The target is a DUF7147 domain-containing protein from Bacillaceae.

Target sequence: MNQRVIKLGNGYADFFELMELAVTNQSRLIACFQLETLDDRISLGIVLKPAKHPSTFMPIYLCLEGFKRDSKRVHQFQEFANQEGHTLHTVAVKPLNLFYDDEQYARYLIGLLRSQRVLPPMG

Starting antibody Fv, numbered sequentially along the heavy (H:) and light (L:) chains, whose prefixes set its residues apart from the target's: VH: EVQLVESGGGLVQPGGSLRLSCAASGFSLNSGTSHWVRQAPGKGLEWVSAIAAVTGNTYYADSVKGRFTISRDNSKNTLYLQMNSLRAEDTAVYYCARPSYVGGYGLLGLYVWGQGTLVTVSS VL: DIQMTQSPSSLSASVGDRVTITCQASQDIEFFLNWYQQKPGKAPKLLIYDADDLATGVPSRFSGSGSGTDFTFTISSLQPEDIATYYCQQEGIRSLTFGQGTKVEIK

Here is the predicted structure of the unmutated complex.
């Protein structure tokens, strides 16, 4: 099962696109997660089952490093996750700026999310 | 640095058509949401349209629905607004605007604006 | 579309005065309200997002409050460089709506 990180953008304005994806694909929603850097940059993300056709990958939609800890949008996302019966997974991460490019960051993130059981194992 | 530059404005007769361009530099339009906002002379701001890069969803103000089409070209890093069936009330300075992808917590609302391009619709 | 009504349409105040502008939404918009400053001939500048959060680099004399349908923007001590038109703006997935604007002038 192929897992792909899809960056929606860098934060607050892209929150609405994230929420529309989560709501319209509710039957495919596997997990909700929050990433926290040491300097309190917050990312929000969702994991969906693959679409039936033509998709064969598991998308991980991500609003990257654009939220403050305990901001109103972070709280709204947490409330949404609770309503869906998911515990919001909070994961400590290295900031994006320590990575050479988005592809290296994506590989790091997928591995980390598997180790934290946010994602199913490869296979 | 991070810039948006509009072009394509001009004088056009009622019922005519015009295509506006917004060239982005210093960041990519392949993620996030991009907007057109207009301002009639001596009047306030009016949101016109938006496009979400990842989903491809488009949104329009009621005043332009059916007449205007927002699009983008990733290879040229350029946002477009195709304006058809123009009316006198469409006379305005047209801005493109979007959230910033530079820096941390300041990536909110319509943070990056172009300088605007004037569209005049008159006989 | 959601309608946003600002009050007043214009105001005059002295340097150092407290200035208050209100914005009312036609329906509940939670906290999804932004405030912008626009000087003549310039593009708008974001000041406040999500009702009460200050944008990066914006002076602390600017503040916002409110939720639901009623919102307030305040300049705690008006400065000469604050002469501008101020707009509230509802932010949502399907539409964004600006208020009609408030001109702020020095007496």
């Amino acid at each position: 099962m192929n897992q792909r990180v899809i960056k929606l953008g860098n934060g607050y304005a892209d929150f609405f696109e994230l929420m529309e994806l989560a709501v319209t694909n509710q039957s495919r929603l596997i997990a909700c997660f929050q990433l926290e850097t040491l300097d309190d940059r917050i990312s929000l993300g969702i994991v969906l089952k693959p679409a039936k056709h033509p998709s064969t990958f598991m998308p991980i939609y991500l609003c990257l490093e654009g939220f403050k800890r305990d901001s109103k949008r972070v709280h709204q996302f947490q409330e949404f996750a609770n309503q869906e019966g998911h515990t919001l997974h909070t994961v400590a991460v290295k900031p994006l700026n320590l990575f050479y490019d988005d592809e290296q960051y994506a590989r790091y993130l997928i591995g980390l999310l598997r180790s934290q059981r946010v994602l199913p194992p490869m296979g | 640095e991070v810039q948006l530059v509009e072009s394509g404005g001009g004088l056009v007769q009622p019922g005519g058509s015009l295509r506006l361009s917004c060239a982005a530099s210093g960041f990519s339009l392949n993620s996030g949401t991009s907007h057109w906002v207009r301002q009639a002379p001596g009047k306030g701001l009016e949101w016109v349209s938006a496009i979400a890069a990842v989903t491809g969803n488009t949104y329009y103000a009621d005043s332009v629905k059916g007449r205007f089409t927002i699009s983008r070209d990733n290879s040229k890093n350029t946002l477009y607004l195709q304006m058809n069936s123009l009316r006198a009330e469409d006379t305005a300075v047209y801005y493109c605007a979007r959230p910033s992808y530079v820096g941390g917590y300041g990536l909110l609302g319509l943070y990056v604006w172009g300088q605007g391009t004037l569209v005049t619709v008159s006989s | 579309d959601i309608q946003m009504t600002q009050s007043p349409s214009s105001l005059s105040a002295s340097v150092g005065d407290r200035v208050t502008i209100t914005c009312q939404a036609s329906q509940d918009i939670e906290f999804f309200l932004n405030w912008y400053q626009q000087k003549p001939g310039k593009a708008p500048k974001l000041l406040i997002y999500d009702a009460d959060d200050l944008a990066t680099g914006v002076p602390s004399r600017f503040s916002g409050s409110g939720s639901g349908t009623d919102f307030t923007f305040t300049i705690s001590s008006l400065q000469p460089e604050d002469i501008a038109t101020y707009y509230c703006q509802q932010e949502g997935i399907r539409s964004l709506t600006f208020g009609q604007g408030t001109k702020v002038e020095i007496k």

All structures and effects described here come from computation, not from experiment.

The first mutant has phenylalanine in place of H:Tyr105, lysine in place of L:Asp50 and alanine in place of L:Gly92. H:Tyr105, in CDR-H3, rests against Phe67 and Lys68. L:Asp50, in CDR-L2, contacts Tyr12 and Lys72 and forms a salt bridge with Arg73, while L:Gly92, in CDR-L3, grazes Phe16. With these substitutions, predicted affinity stays about where it was, and the starting design remains the reference. The antibody docks differently, however: H:Phe105 now meets the target's Lys7, Leu64, Leu96 and Tyr105, and the salt bridge is gone. The tie therefore says little about any one substitution.

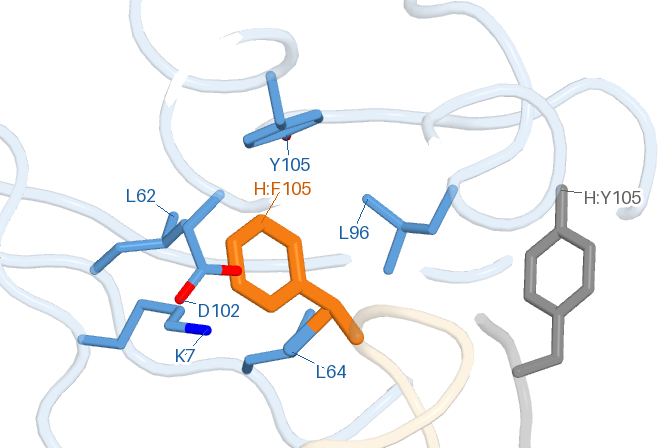
Phenylalanine (orange) in place of H:Tyr105 (gray), with the old binder overlaid on the new pose and target residues in blue, including Lys7, Leu64, Leu96 and Tyr105. Dashes in these pictures mark polar contacts in a single prediction; the text goes by what most predictions agree on, which may be fewer bonds.

Next comes tyrosine in place of H:Ala52, a CDR-H2 residue that touches only Glu17. This substitution greatly improves predicted binding, and the mutant becomes the reference. The ring spans Phe16, Glu17 and Glu20 on a target helix, probably covering surface that a methyl group cannot reach. Nearby, H:Val54 gains a backbone hydrogen bond to Glu17, and H:Thr55 trades a bond to Glu17 for one to Glu20.

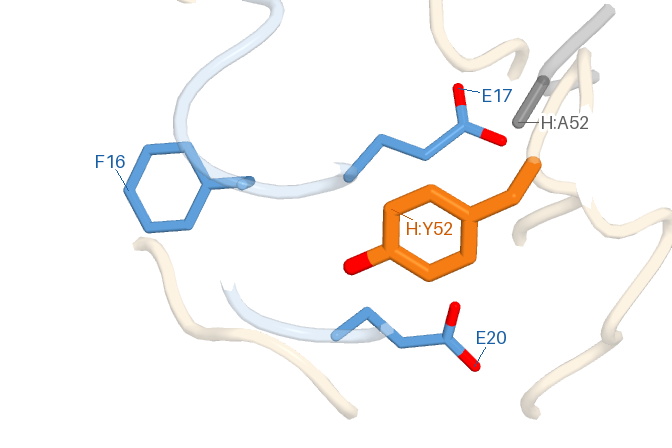
Tyrosine in place of H:Ala52, with target Phe16, Glu17 and Glu20.

A light-chain mutant combines tyrosine in place of L:Phe31, glutamate in place of L:Phe32 and tryptophan in place of L:Ile93. In CDR-L1, the first phenylalanine lies against Lys72, Arg73 and Gln76, and the second against Phe15, Phe16 and Gln76. The isoleucine, in CDR-L3, touches Met19 and Glu20. Against the reference, this mutant likely loses on binding. L:Glu32 forms a salt bridge with Arg73 and L:Trp93 reaches Phe16, Met19 and Val23, but L:Glu32 no longer covers Phe15 and L:Tyr31 keeps only Lys72. Lost aromatic packing may outweigh the gains, though no substitution is isolated.

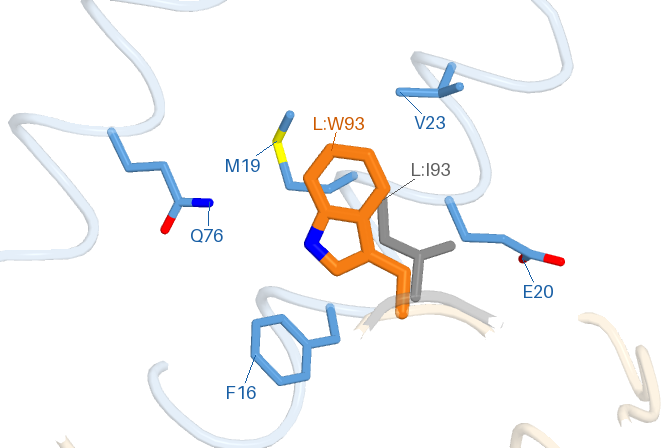
Tryptophan in place of L:Ile93, with target Phe16, Met19, Glu20 and Val23.

Another mutant has just leucine in place of L:Ile93, beside Met19 and Glu20. This form is predicted to perform on a par with the reference and is not carried forward. Leucine keeps both contacts and adds Phe16 and Val23, suggesting that either isomer suits this largely hydrophobic patch.

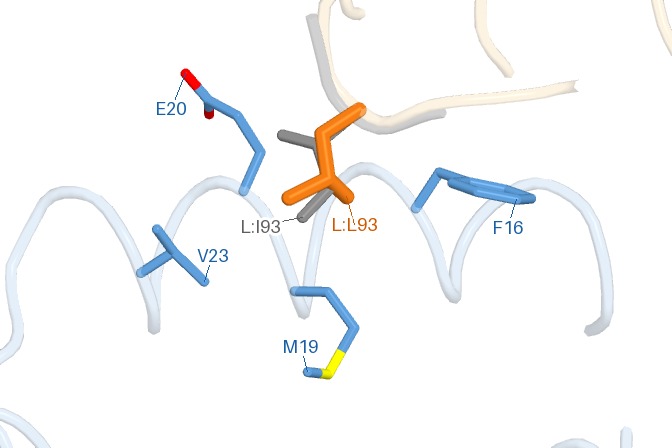
Leucine in place of L:Ile93, with target Phe16, Met19, Glu20 and Val23.

Serine in place of H:Thr55 comes together with aspartate in place of H:Leu107 and tyrosine in place of H:Leu108. The CDR-H2 threonine hydrogen-bonds to Glu17 and Glu20 and touches Leu21. In CDR-H3, H:Leu107 has no lasting contact, while H:Leu108 leans on Tyr12 and Ala13. Of the two designs, the mutant is predicted to bind tighter, and it becomes the reference. H:Ser55 keeps only the Glu20 bond, and neither new CDR-H3 residue steadily touches the target. Elsewhere, the backbones of H:Gly32 and H:Ala53 gain hydrogen bonds to Glu17, and H:Val54 reaches Tyr61. The benefit may thus be indirect, through better-seated loops, and cannot be assigned to one substitution.

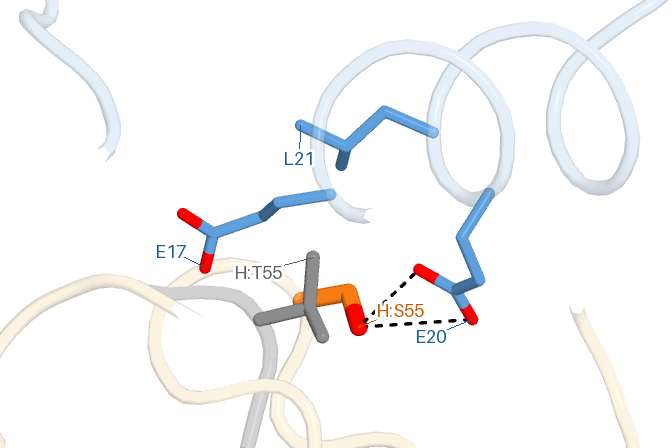
Serine in place of H:Thr55, with target Glu17, Glu20 and Leu21.

In CDR-H1, arginine goes in place of H:Ser31, which hydrogen-bonds to Glu17 and the backbone of Gly9. With arginine, modelled affinity is essentially unchanged, and the reference stands. The longer side chain bonds to the backbone of Lys7 and lies along Leu8 and Gly9, apparently exchanging one set of contacts for another of similar worth.

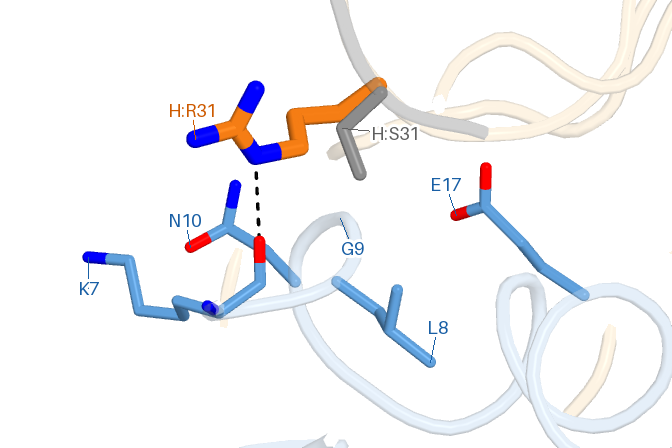
Arginine in place of H:Ser31, with target Lys7, Leu8, Gly9 and Glu17.

The next mutant has tryptophan in place of H:Asn57, a CDR-H2 residue that touches and hydrogen-bonds to Glu20. The substitution impairs predicted binding. The indole contacts Glu20 and Leu21 but makes no hydrogen bond, and H:Gly32 and H:Ala53 lose their bonds to Glu17. Its bulk probably disturbs the polar network around the two glutamates.

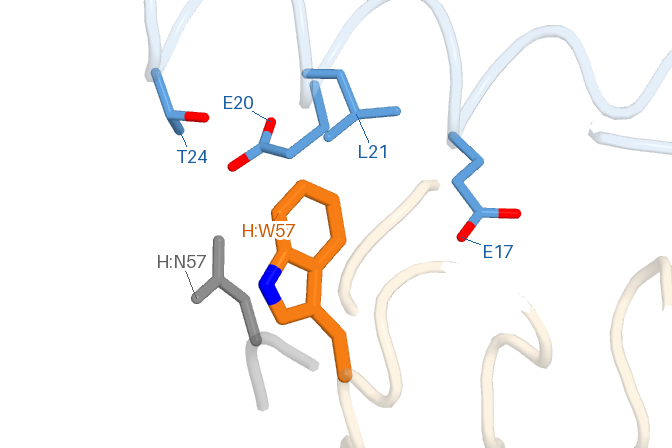
Tryptophan in place of H:Asn57, with target Glu17, Glu20 and Leu21.

In CDR-H3, serine goes in place of H:Tyr101, which sits against Tyr12 and hydrogen-bonds to Asp14. Against the reference, the mutant likely ties on binding, so the tyrosine stays. Serine only brushes Gly9, Asn10 and Tyr12, which suggests that the ring's contacts with this target loop contribute little on balance.

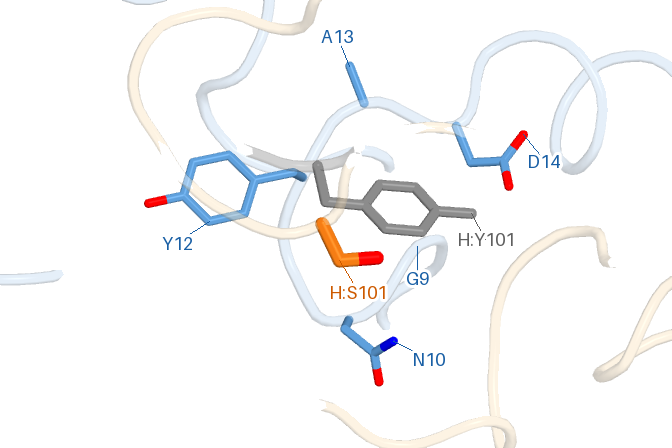
Serine in place of H:Tyr101, with target Gly9, Asn10, Tyr12 and Asp14.

Glutamate in place of H:Tyr52 alters the residue spanning Phe16, Glu17 and Glu20. This form is predicted to perform far worse than the reference. The carboxylate sits close to both target glutamates, the Phe16 contact disappears and the pose shifts, breaking the H:Gly32 and H:Ala53 bonds to Glu17. Charge repulsion likely compounds the loss of the ring.

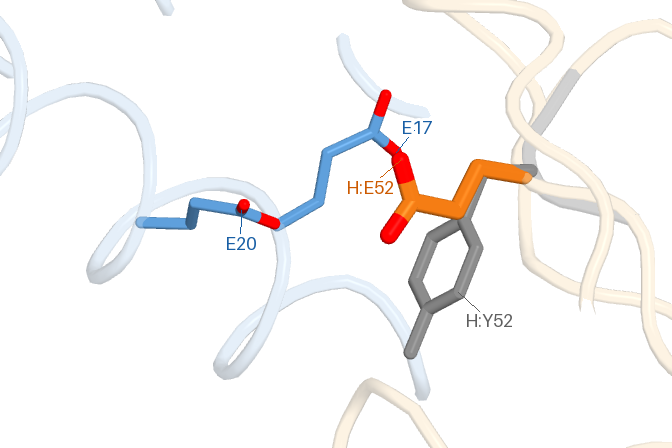
Glutamate in place of H:Tyr52, with the old binder overlaid on the new pose and target Glu17 and Glu20.

In CDR-L3, asparagine goes in place of L:Glu91, which contacts Phe16 and forms a salt bridge with Arg73. Of the two, the mutant is expected to bind more weakly. Asparagine retains the Phe16 contact but is shorter and neutral, so the missing salt bridge is the likely cause.

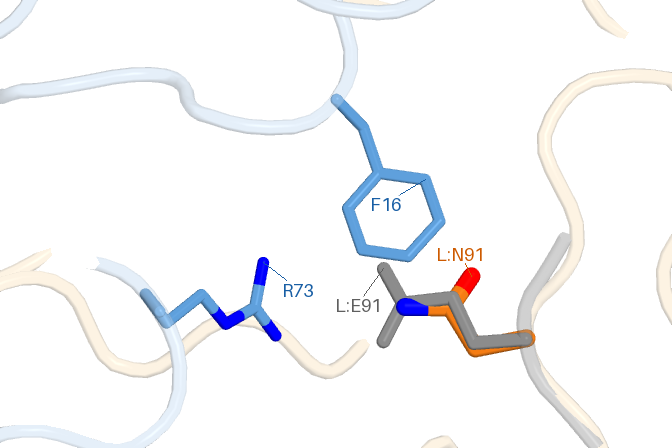
Asparagine in place of L:Glu91, with target Phe16 and Arg73.

Another CDR-H3 mutant has tryptophan in place of H:Gly106, which only skims Gly66. With tryptophan, predicted affinity falls. The ring adds packing against Tyr12 and Gly66, so the contacts do not explain the result. The loop may need glycine's flexibility or small size.

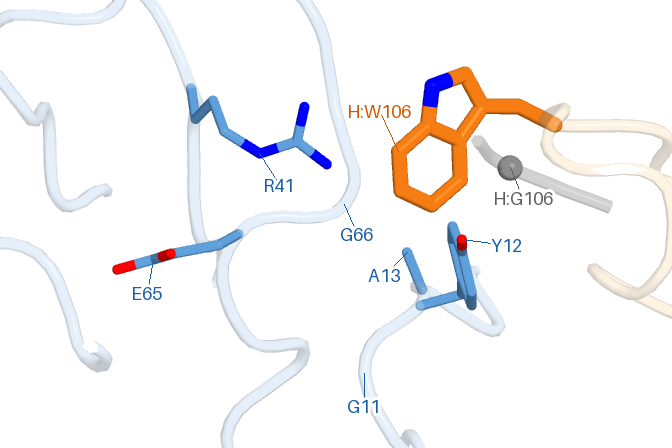
Tryptophan in place of H:Gly106, with the old binder overlaid on the new pose and target residues including Tyr12 and Gly66.

Leucine in place of H:Tyr52 is combined with asparagine in place of H:Gly103 and tryptophan in place of H:Tyr105. H:Tyr52 covers Phe16, Glu17 and Glu20, H:Gly103 in CDR-H3 has no persistent contact, and H:Tyr105 touches Lys68. Together these substitutions severely impair predicted binding. H:Trp105 spreads over Gly66, Phe67 and Lys68, and H:Asn103 stays clear of the target. H:Leu52 misses Phe16, and H:Gly32 lets go of Glu17. These losses are plausible causes, although the three effects cannot be separated.

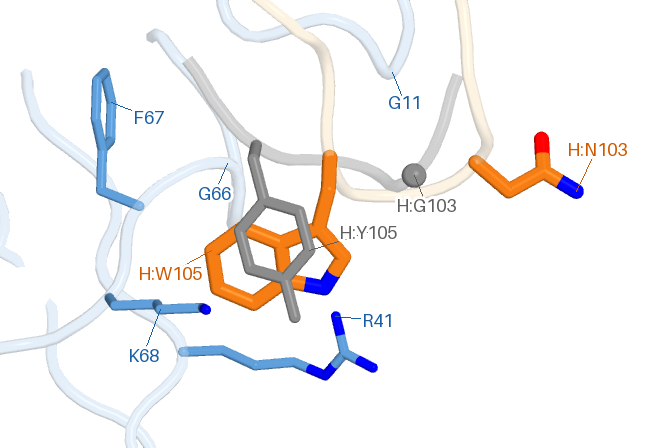
Tryptophan in place of H:Tyr105 and asparagine in place of H:Gly103, with target residues including Gly66, Phe67 and Lys68.

In CDR-L1, serine goes in place of L:Glu30, which hydrogen-bonds to Gln76. Against the reference, this likely makes no difference to binding, and the glutamate stays. Serine scarcely reaches Gln76, while H:Thr33 gains a bond to Asp14. The Gln76 bond seems either minor or easily offset.

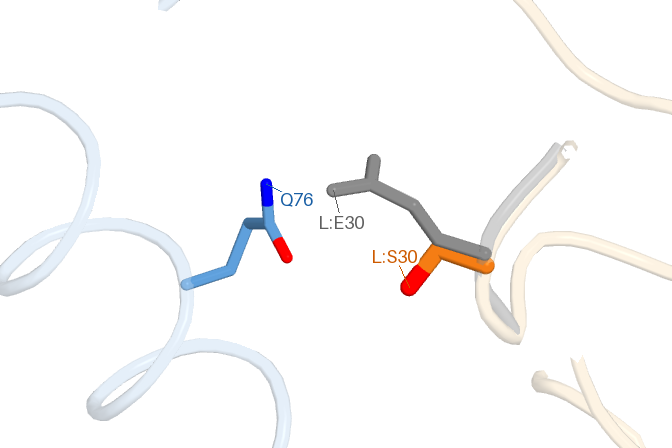
Serine in place of L:Glu30, with target Gln76.

A heavy-chain mutant carries serine in place of H:Asn30, histidine in place of H:Tyr52 and arginine in place of H:Tyr59. H:Asn30, in CDR-H1, grazes Asn10. H:Tyr52 bridges Phe16 and the two glutamates, and H:Tyr59, also in CDR-H2, touches and hydrogen-bonds to Glu20. This form is computed to perform far worse than the reference. H:Ser30 makes no steady contact, H:His52 bonds to Glu20 but misses Phe16, and H:Arg59 hardly meets Glu20 despite its opposite charge. The H:Gly32 and H:Ala53 bonds to Glu17 also break. A positive charge apparently helps little unless it is positioned to pair.

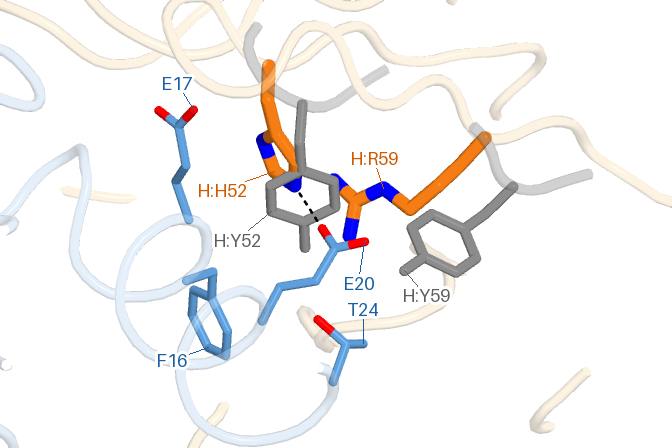
Histidine in place of H:Tyr52 and arginine in place of H:Tyr59, with target Phe16, Glu17 and Glu20.

The next mutant has tryptophan in place of H:Tyr52, arginine in place of H:Tyr59 and glycine in place of H:Tyr105. The first two tyrosines share Glu20, with H:Tyr52 also covering Phe16 and Glu17, and the third touches Lys68. Compared with the reference, the mutant is predicted to bind far more weakly. The pose shifts, and H:Trp52 lies on Ala13 and Glu17, away from Phe16 and Glu20. H:Arg59 finds no stable partner, and H:Gly105 only brushes Glu65 and Gly66. A larger ring at H:52 may fit poorly, but the other substitutions could share the blame.

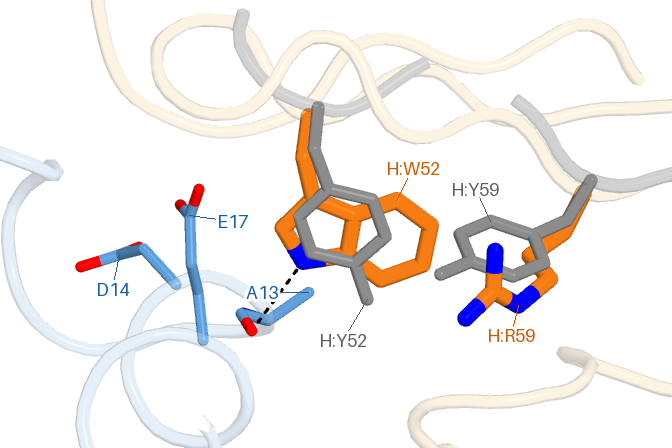
Tryptophan in place of H:Tyr52 and arginine in place of H:Tyr59, with the old binder overlaid on the new pose and target Ala13, Asp14 and Glu17.

Glutamine in place of H:Gly106 accompanies histidine in place of L:Glu30 and threonine in place of L:Ile93. The glycine skims Gly66, the glutamate bonds to Gln76, and the isoleucine in the current reference contacts Phe16, Met19, Glu20 and Val23. With these substitutions, predicted affinity falls sharply. H:Gln106 settles against Gly66, but both new light-chain residues disengage. Since serine is tolerated at L:30, the uncovered hydrophobic patch and the loss of glycine are the likelier causes.

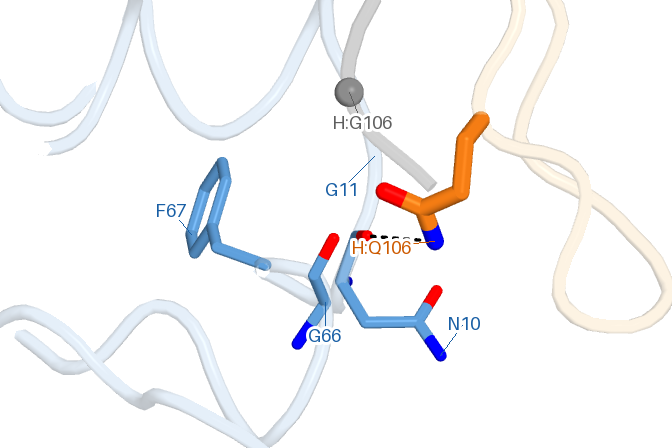
Glutamine in place of H:Gly106, with the old binder overlaid on the new pose and target Asn10, Gly11, Gly66 and Phe67.

Another mutant has isoleucine in place of H:Gly32, tryptophan in place of L:Phe31 and valine in place of L:Ile93. The CDR-H1 glycine bonds to Glu17 through its backbone, L:Phe31 lies along Lys72, Arg73 and Gln76, and L:Ile93 covers the patch around Met19. The combination strongly impairs modelled binding. The pose shifts, H:Ile32 loses the Glu17 bond, L:Trp31 keeps only Lys72, and L:Val93 has no lasting contact. CDR-H2 also loses much of its hold on Glu20. Crowding at H:32 and too short a side chain at L:93 could both contribute.

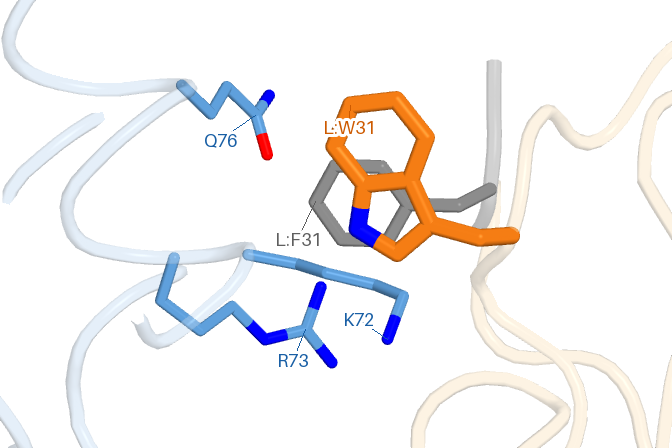
Tryptophan in place of L:Phe31, with target Lys72, Arg73 and Gln76.

The best design overall carries H:Tyr52, H:Ser55, H:Asp107 and H:Tyr108, and is predicted to bind far better than the starting antibody, with a confidently modelled interface.

Final sequence: VH: EVQLVESGGGLVQPGGSLRLSCAASGFSLNSGTSHWVRQAPGKGLEWVSAIYAVSGNTYYADSVKGRFTISRDNSKNTLYLQMNSLRAEDTAVYYCARPSYVGGYGDYGLYVWGQGTLVTVSS VL: DIQMTQSPSSLSASVGDRVTITCQASQDIEFFLNWYQQKPGKAPKLLIYDADDLATGVPSRFSGSGSGTDFTFTISSLQPEDIATYYCQQEGIRSLTFGQGTKVEIK

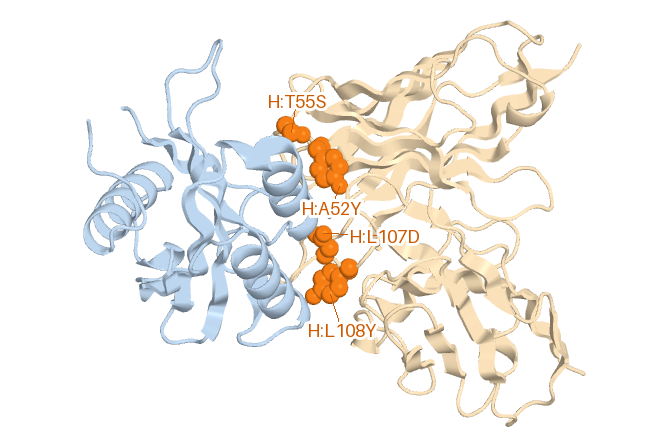
The whole final complex, with the target in pale blue, the binder in pale orange and the side chains that differ from the start as orange spheres.

Against this target, the predictions favor a close fit to the helix bearing Phe16, Glu17 and Glu20. Tyrosine at H:52 gives the clearest gain and is the only residue tried there that spans all three. Around it, they favor neutral hydrogen-bonding groups: the backbones of H:Gly32, H:Ala53 and H:Val54 for Glu17, and H:Ser55, H:Asn57 and H:Tyr59 for Glu20. On the light chain, they favor isoleucine or leucine at L:93 over Met19 and Val23, and glutamate at L:91 opposite Arg73. L:Phe31 and L:Phe32 supply further packing, and L:Asp50, L:Asp52 and L:Asp53 pair with Arg73 and Lys72, though none of these is tested alone. H:31, H:101 and L:30 appear to tolerate change. The predictions argue against negative charge at H:52, bulk at H:57 or H:106 and a neutral residue in place of L:Glu91, and more tentatively against shortening L:93 or replacing H:Gly32.